Designing a nanobody against Serratia YmgB/AriR

How can a binder cover a patch of hydrocarbon while also accommodating the charges around it? That is the problem posed by this mostly helical site on the biofilm development protein YmgB/AriR from Serratia, where leucine, isoleucine and valine lie among acidic and basic side chains. Burying nonpolar surface is favorable, but taking water from a charge is costly unless a partner replaces it. All structures and outcomes here are computed rather than measured, so read every effect on binding as a prediction.

The target, possibly one domain of the protein: MIDYSLYGLDNKDVELYREQIYNLVGKSVVQVLSSSKPITKQNILAYLIKEVERQPEDYCQKLHRAAIEVIGVSGR

The starting nanobody (VHH): QLQLVESGGGLVQAGGSLRLSCTASGSIYDSGWFRQGPGKEREFVAVILWRSGSTYYVDSVKGRFTISRDNAKNTLYLQMNSLKSEDTAVYYCAAMSSESPSGLYWGKGTRVTVSS

Computed backbone of the complex, before any changes:
Amino acid sequence: MIDYSLYGLDNKDVELYREQIYNLVGKSVVQVLSSSKPITKQNILAYLIKEVERQPEDYCQKLHRAAIEVIGVSGR
Amino acid sequence: QLQLVESGGGLVQAGGSLRLSCTASGSIYDSGWFRQGPGKEREFVAVILWRSGSTYYVDSVKGRFTISRDNAKNTLYLQMNSLKSEDTAVYYCAAMSSESPSGLYWGKGTRVTVSS
């Protein structure tokens, strides 16, 4: 269970964050494939980490930080 | 604002080892190392995730590099063994702050040169 308050996101809106995180993960998969790289946790994480800096808004940066944690805990 | 200071870079012969350190001015969450070789884009090297403690590495360094952290000292480490000339780069520490607004914070980099 992810505590979204660690990333500055309100735990009352979990369903909204989950859907947006899924969309970010989907985008990351497309971008990794477009770079001719295999789909692995490390390649997805590398993409998401670099994208945090590129986000123009604080909310989007927080959302990417949460997505990174979701990927990190998944399958373990 | 969170400040990150790298150290430990230098000149080393191929096959040698170096240990990079990154000291943060405050508590850090997910953190890692990137590097930029001559004429190349900055590339991911390693990350350690705060909550799970899980580590991930770019394939070219797996088995040779180890990322770790000392939470009491707010310090991130990269142990680099069996260094190759292609590891020559400026190494950057990157971290997400536990106390600051969102965002990724970067150090100024430490240069690693691997001579053969």

Numbering runs sequentially along each chain and follows no antibody scheme. Every substitution is in the binder, and each mutant is made from and compared with the running best, initially the starting nanobody.

What happens with L49→F and P101→L?

Prediction: The mutant ranks about the same and is not kept. Binder L49 rests against target G72 alone, whereas phenylalanine also reaches L45, I68 and E69. Binder P101 only grazes target D58 and R65, while leucine meets L6, Y7 and G8 and hydrogen-bonds to R65 through its backbone. Losses may offset these gains: binder W50 leaves target L6, and binder S97 loses its backbone bond to R65.

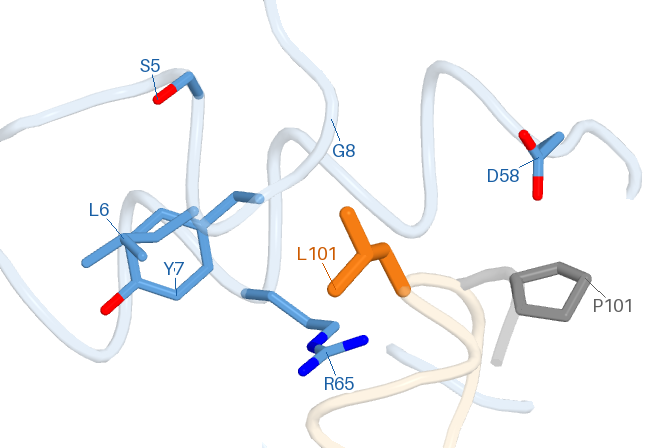
P101→L, with the old side chain gray, the new one orange, and target residues including L6, Y7, G8 and R65 blue. Dashes in these pictures mark polar contacts in a single prediction; the description keeps to bonds found in a majority of the models.

How do I28→T and M96→F fare together?

Prediction: The rank hardly moves, and neither is carried forward. Binder position 28 has no stable contact as either residue. At 96, phenylalanine adds target V52 and I68 to methionine's contact with R65. Binder D30 and W50 pick up target E69, while binder S102 stops leaning on target K62. The contacts do not explain why the extra packing brings no gain.

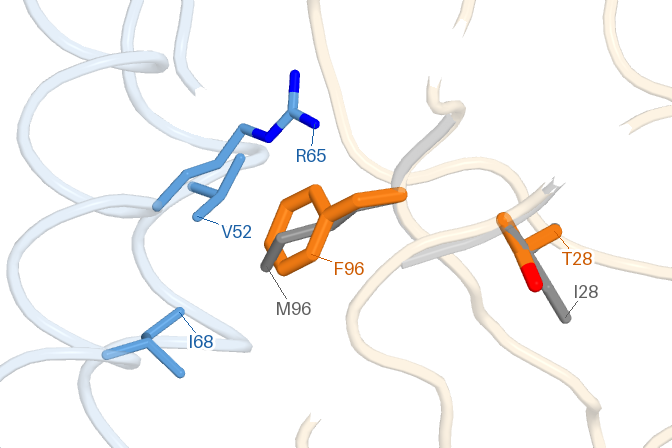
M96→F and I28→T, shown with target V52, R65 and I68.

What does S102→R do alone?

Prediction: It ranks roughly level with the running best, which stays. Binder S102 hydrogen-bonds to target D58 and lies against K62. Arginine could in principle pair with that aspartate, but the mutant cannot be placed reliably on the target, so its contacts are unknown.

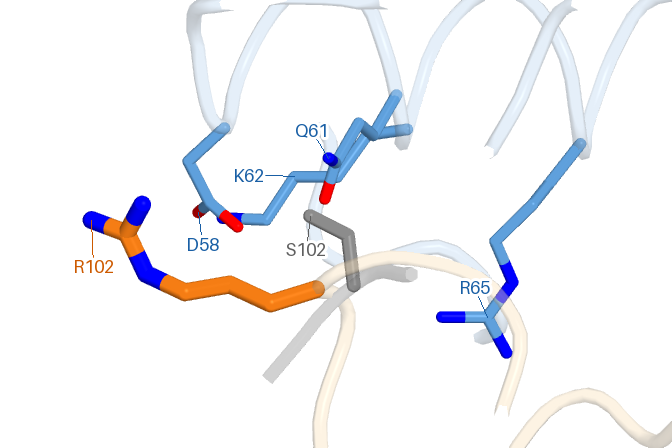
S102→R overlaid on the earlier design's pose, with target D58, Q61, K62 and R65.

Where does a mutant with D30→L and L49→F rank?

Prediction: It ranks higher and becomes the running best. Binder D30 sits near target E69, acid beside acid, and leucine removes that charge while settling against target I49. Binder F49 again spreads from target G72 to L45, I68 and E69. Elsewhere, binder Y29 gains target R65 and E69, and binder M96 gains V52, though binder W50 leaves L6 and binder S102 loses a bond to D58. Less repulsion and better nonpolar coverage plausibly both help, but this mutant cannot separate them.

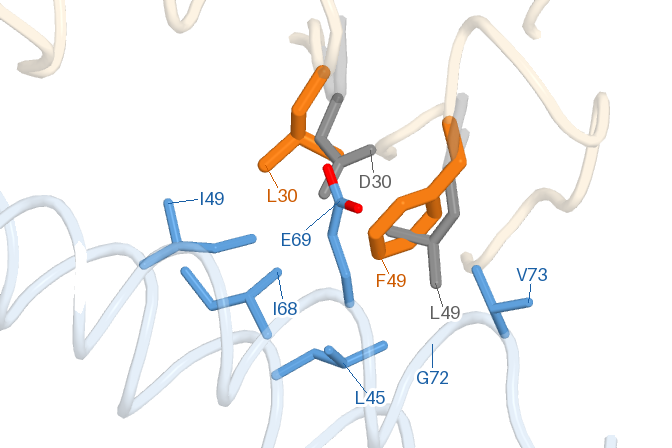
L49→F and D30→L among target L45, I49, I68, E69 and G72.

What follows from R51→M with S102→R?

Prediction: This pair ranks far lower and is dropped. In the running best, binder R51 forms a salt bridge with target E69, despite lying near the like-charged R65, and the binder's backbone at 102 bonds to target D58. The mutant has no dependable modeled placement. Losing the salt bridge is a reasonable suspect, although R51→M is not tested alone.

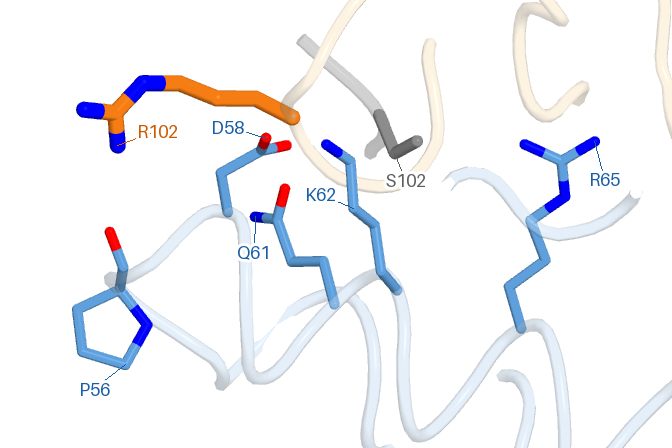
S102→R superimposed on the earlier pose, near target P56, D58, Q61, K62 and R65.

How does the design respond to F49→L and W50→R?

Prediction: It ranks much lower, so F49 and W50 stay. The binder's F49 ring covers target L45, I68, E69 and G72, while binder W50 has no persistent partner. How the mutant sits is uncertain. Leucine may cover the patch less well, but the new charge at 50 could also be responsible.

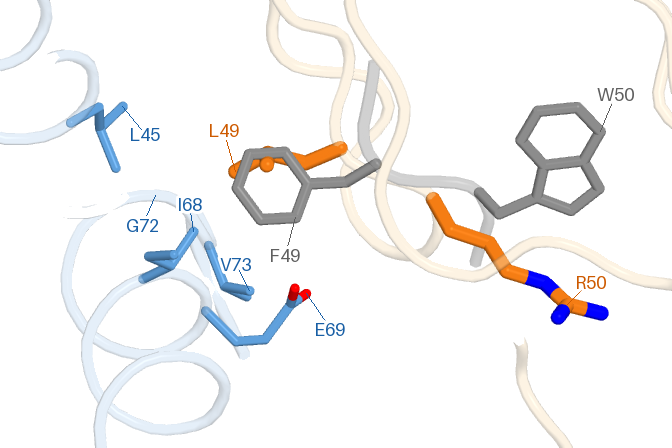
F49→L and W50→R, with target L45, I68, E69, G72 and V73.

What is the effect of Y29→Q and S54→E?

Prediction: The mutant is set aside, ranking far lower. Binder Y29 lies against target R65 and E69, and binder S54 hydrogen-bonds to target R76. Glutamate might seem a natural partner for that arginine, but no trustworthy pose emerges to show such a pair. Removing the aromatic face at 29 is one possible cause.

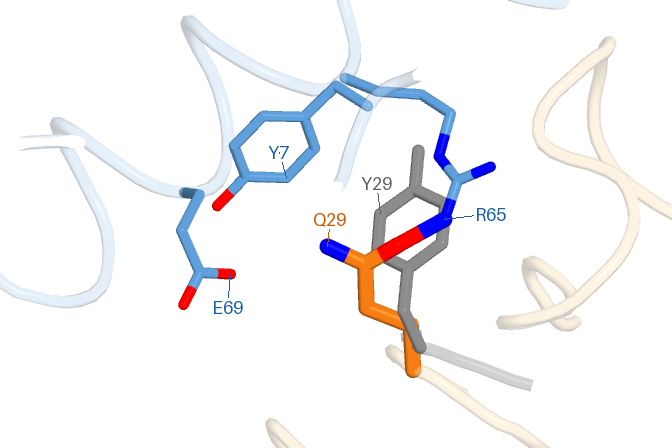
Y29→Q beside target Y7, R65 and E69.

What if F49→L is paired with S102→T?

Prediction: The result ranks far lower, and the running best stands. The substitutions alter the binder ring covering target L45, I68, E69 and G72 and the serine whose backbone bonds to target D58. The new contacts are unresolved. Two steep drops now share F49→L, which suggests that the ring matters, though each includes a second change.

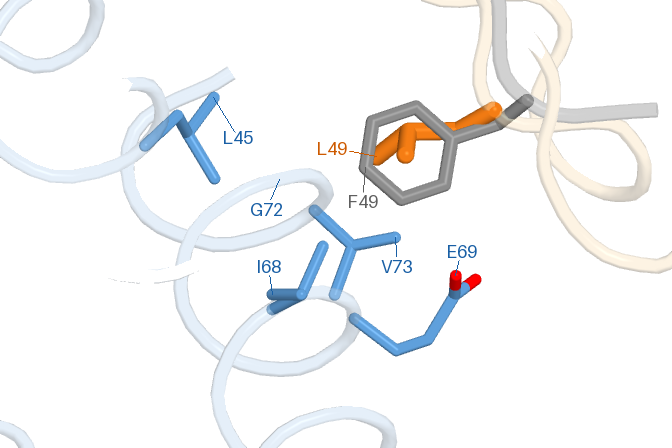
F49→L, drawn with target L45, I68, E69, G72 and V73.

How do S52→Q and P101→L compare with the running best?

Prediction: Together they rank higher, and both are carried forward. Binder S52 only brushes target V73, whereas the longer glutamine packs against it and hydrogen-bonds to E69. At binder 101, a glancing contact with target D58 gives way to leucine lying against K62. Binder M96 gains target I49, and binder S100 gains a backbone bond to R65. In exchange, binder V47 leaves I49, F49 leaves E69, and S102 loses its backbone bond to D58. Longer reach may explain the gain, but neither substitution can claim it alone.

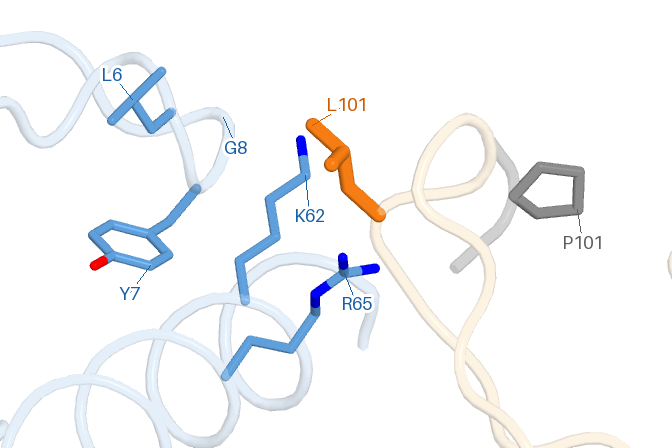
P101→L, with the old binder overlaid on the new pose, near target Y7, K62 and R65.

What comes of Q52→L and S102→Y?

Prediction: They rank much lower and are discarded. Leucine cannot make binder Q52's hydrogen bond to target E69, and tyrosine is far bulkier than binder S102, which here bonds to target D58 and touches Q61. Either could hurt, but the modeled complex is too uncertain to say which.

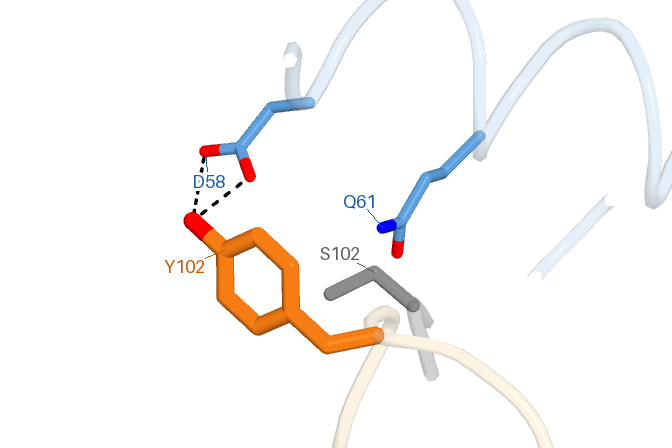
S102→Y with target D58 and Q61.

Where do S100→V and S102→K leave the design?

Prediction: Its rank is essentially unchanged, and both serines stay. Binder position 100 bonds to target R65 through the backbone, which valine does too. Lysine at 102 gives up serine's bond to target D58 and merely skims Q61 and R65, suggesting that this bond is dispensable here.

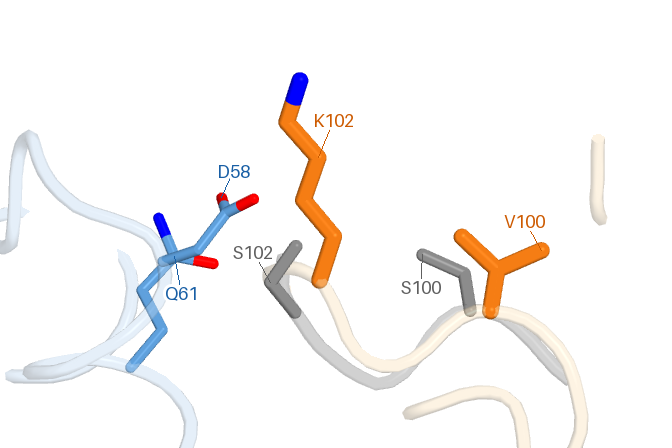
S102→K and S100→V, shown with target D58 and Q61.

What does M96→V do by itself?

Prediction: Valine ranks far lower, so methionine remains. Binder M96 now touches target I49, V52, R65 and I68, spanning the nonpolar middle of the site. The mutant's placement is unreliable, but the loss belongs to this one substitution. A short, branched side chain probably cannot match methionine's flexible reach.

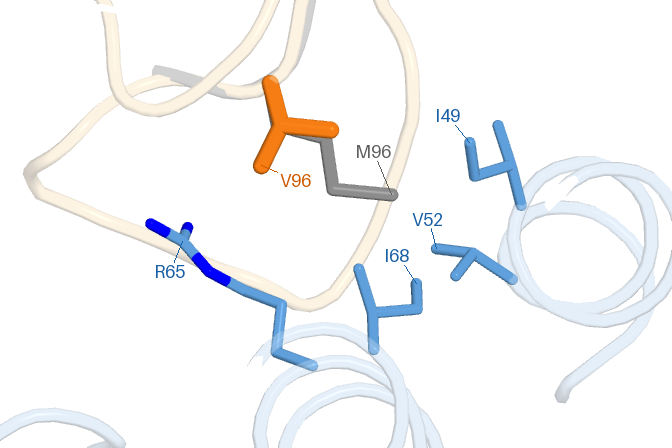
M96→V overlaid on the earlier pose, among target I49, V52, R65 and I68.

How does a mutant carrying S102→I and G103→E fare?

Prediction: It ranks far lower and is not adopted. Binder S102 engages target D58 and Q61, and binder G103 bonds to Q61 through its backbone. The new contacts cannot be assigned. Replacing glycine may strain or crowd the loop, and glutamate could bring negative charge near target D58, though isoleucine may share the blame.

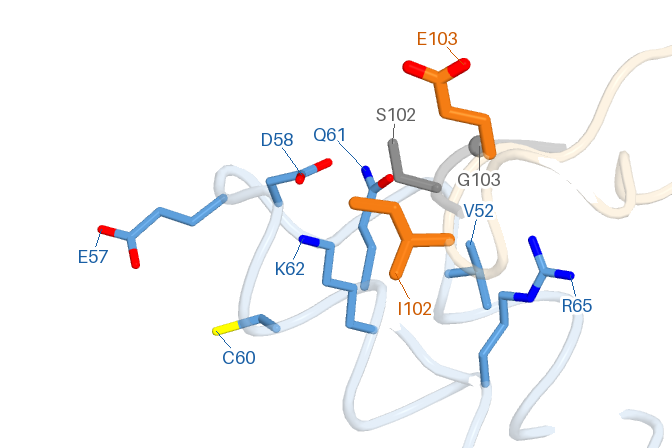
S102→I and G103→E superimposed on the earlier pose, with target residues including E57, D58, Q61 and K62.

What is the result of L30→S?

Prediction: Serine ranks lower, and leucine is retained. Binder position 30 trades packing against target I49 for a hydrogen bond to E69. Binder M96 also loses target I49 and V52, and binder Y29 loses its bond to E69. New contacts, including a bond from binder Y56 to target K41, apparently do not repay the lost nonpolar coverage. Since serine is also uncharged, leucine seems to offer more than removal of the original acid.

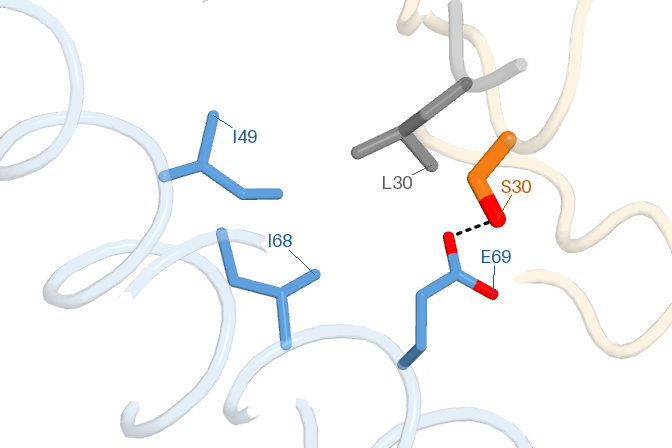
L30→S with target I49, I68 and E69.

What about Q52→I with S97→E?

Prediction: The pair ranks lower and is left behind. Isoleucine at binder 52 keeps the contact with target V73 but forfeits the hydrogen bond to E69. Glutamate at 97 preserves the backbone bond to target R65 without adding a salt bridge. Target I49 regains binder V47 but loses binder M96. The missing bond to E69 may contribute, as it may with Q52→L, but neither mutant isolates it.

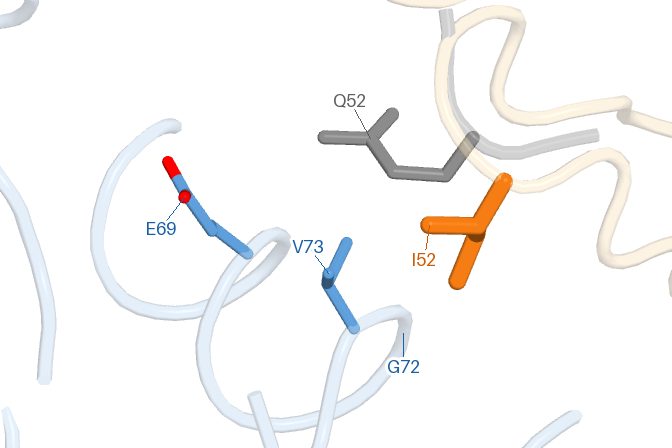
Q52→I beside target E69, G72 and V73.

How does Y29→W rank?

Prediction: Tryptophan ranks higher and joins the running best. Binder Y29 rests on target R65 and hydrogen-bonds to E69, while the larger indole lies across Y7, R65, I68 and E69. This substitution earns the credit alone. Its broad face, able to cover the hydrocarbon stems of charged residues, appears to be worth more than tyrosine's hydrogen bond.

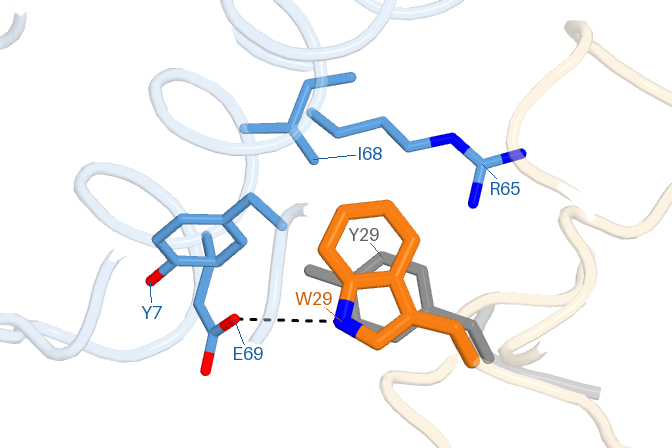
Y29→W among target Y7, R65, I68 and E69.

What happens when W29→H accompanies M96→Y?

Prediction: The mutant ranks much lower, leaving the running best in place. Binder W29 covers target Y7, R65, I68 and E69, and binder M96 meets I49, V52 and R65. With no credible pose for the mutant, the reasons are tentative: histidine offers less surface, and tyrosine brings a rigid ring and a hydroxyl to a largely nonpolar spot.

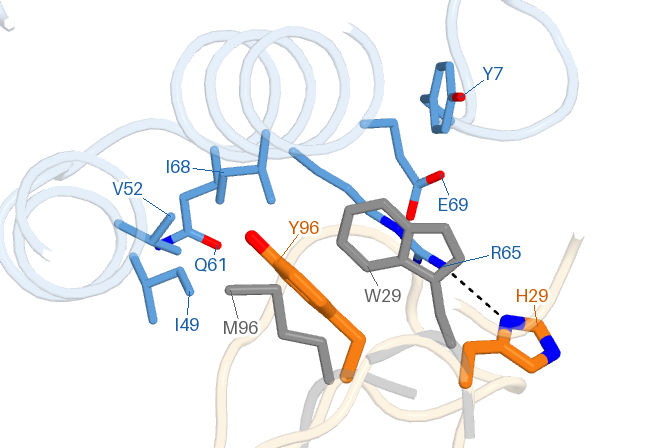
M96→Y and W29→H, with target residues including Y7, I49, V52, R65 and I68.

What do S54→Y and S102→R do together?

Prediction: They rank higher, and both are kept. Binder S54 scarcely reaches target G72, whereas tyrosine lies against V73 and R76. Binder S102, by now only grazing target Q61 and R65, becomes an arginine that forms a salt bridge with D58. Both contacts could help. S102→R alone makes little difference in the starting nanobody, so the gain may depend on Y54 or on the intervening substitutions.

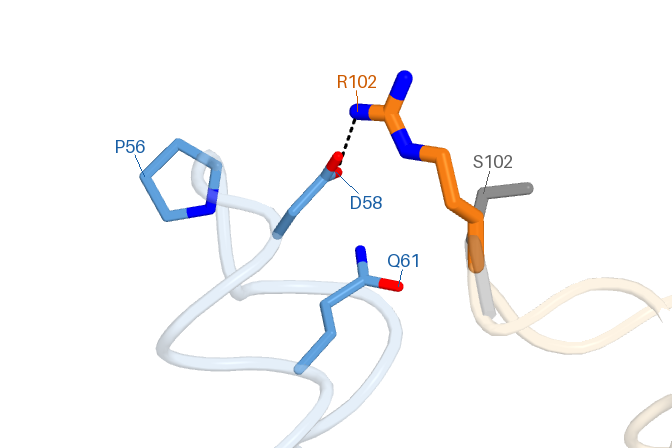
S102→R with target P56, D58 and Q61.

This mutant is the best overall. It carries Y29→W, D30→L, L49→F, S52→Q, S54→Y, P101→L and S102→R, ranks far higher than the start, and has a confidently predicted interface.

Its sequence: QLQLVESGGGLVQAGGSLRLSCTASGSIWLSGWFRQGPGKEREFVAVIFWRQGYTYYVDSVKGRFTISRDNAKNTLYLQMNSLKSEDTAVYYCAAMSSESLRGLYWGKGTRVTVSS

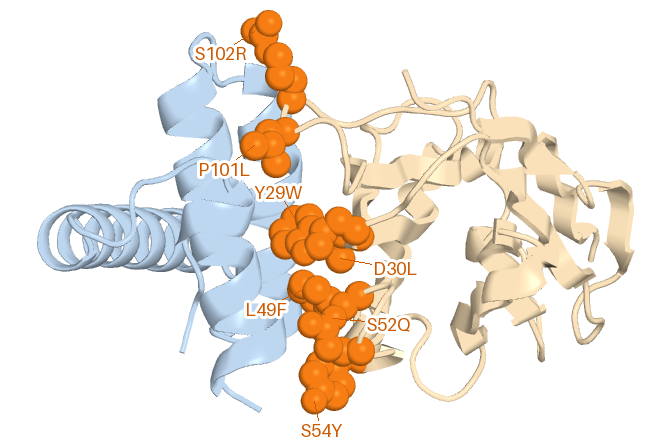
The whole final complex, with the target pale blue, the binder pale orange, and side chains that differ from the start as orange spheres.

The predictions favor broad nonpolar coverage of the target's helices. In the binder, that means tryptophan at 29 over target Y7, R65 and I68, leucine at 30 against I49, and a long, flexible methionine at 96 across I49, V52, R65 and I68. Single substitutions support these choices, although phenylalanine at 96 is tolerated in an early pair. Paired substitutions support binder F49 over target L45, I68, G72 and V73.

Around that core, the predictions favor binder Q52 and Y54 against target V73, binder L101, which ends up against target Y7, and binder R102 opposite target D58, all on evidence from pairs. The bond from Q52 to target E69 is absent from the final model, so it may not be why glutamine is favored. Unchanged binder residues complete the modeled interface: F34, F44, Y56, L104 and W106 supply packing, D59 bonds to target Q42, and the backbone at 97, 100 and 103 bonds to target R65 or Q61.

The predictions disfavor a small polar residue at binder 30 and a short, branched one at 96. More tentatively, they argue against an acid at 30 near target E69, smaller side chains at 29 or 49, aliphatic replacements for Q52, and giving up R51 or G103.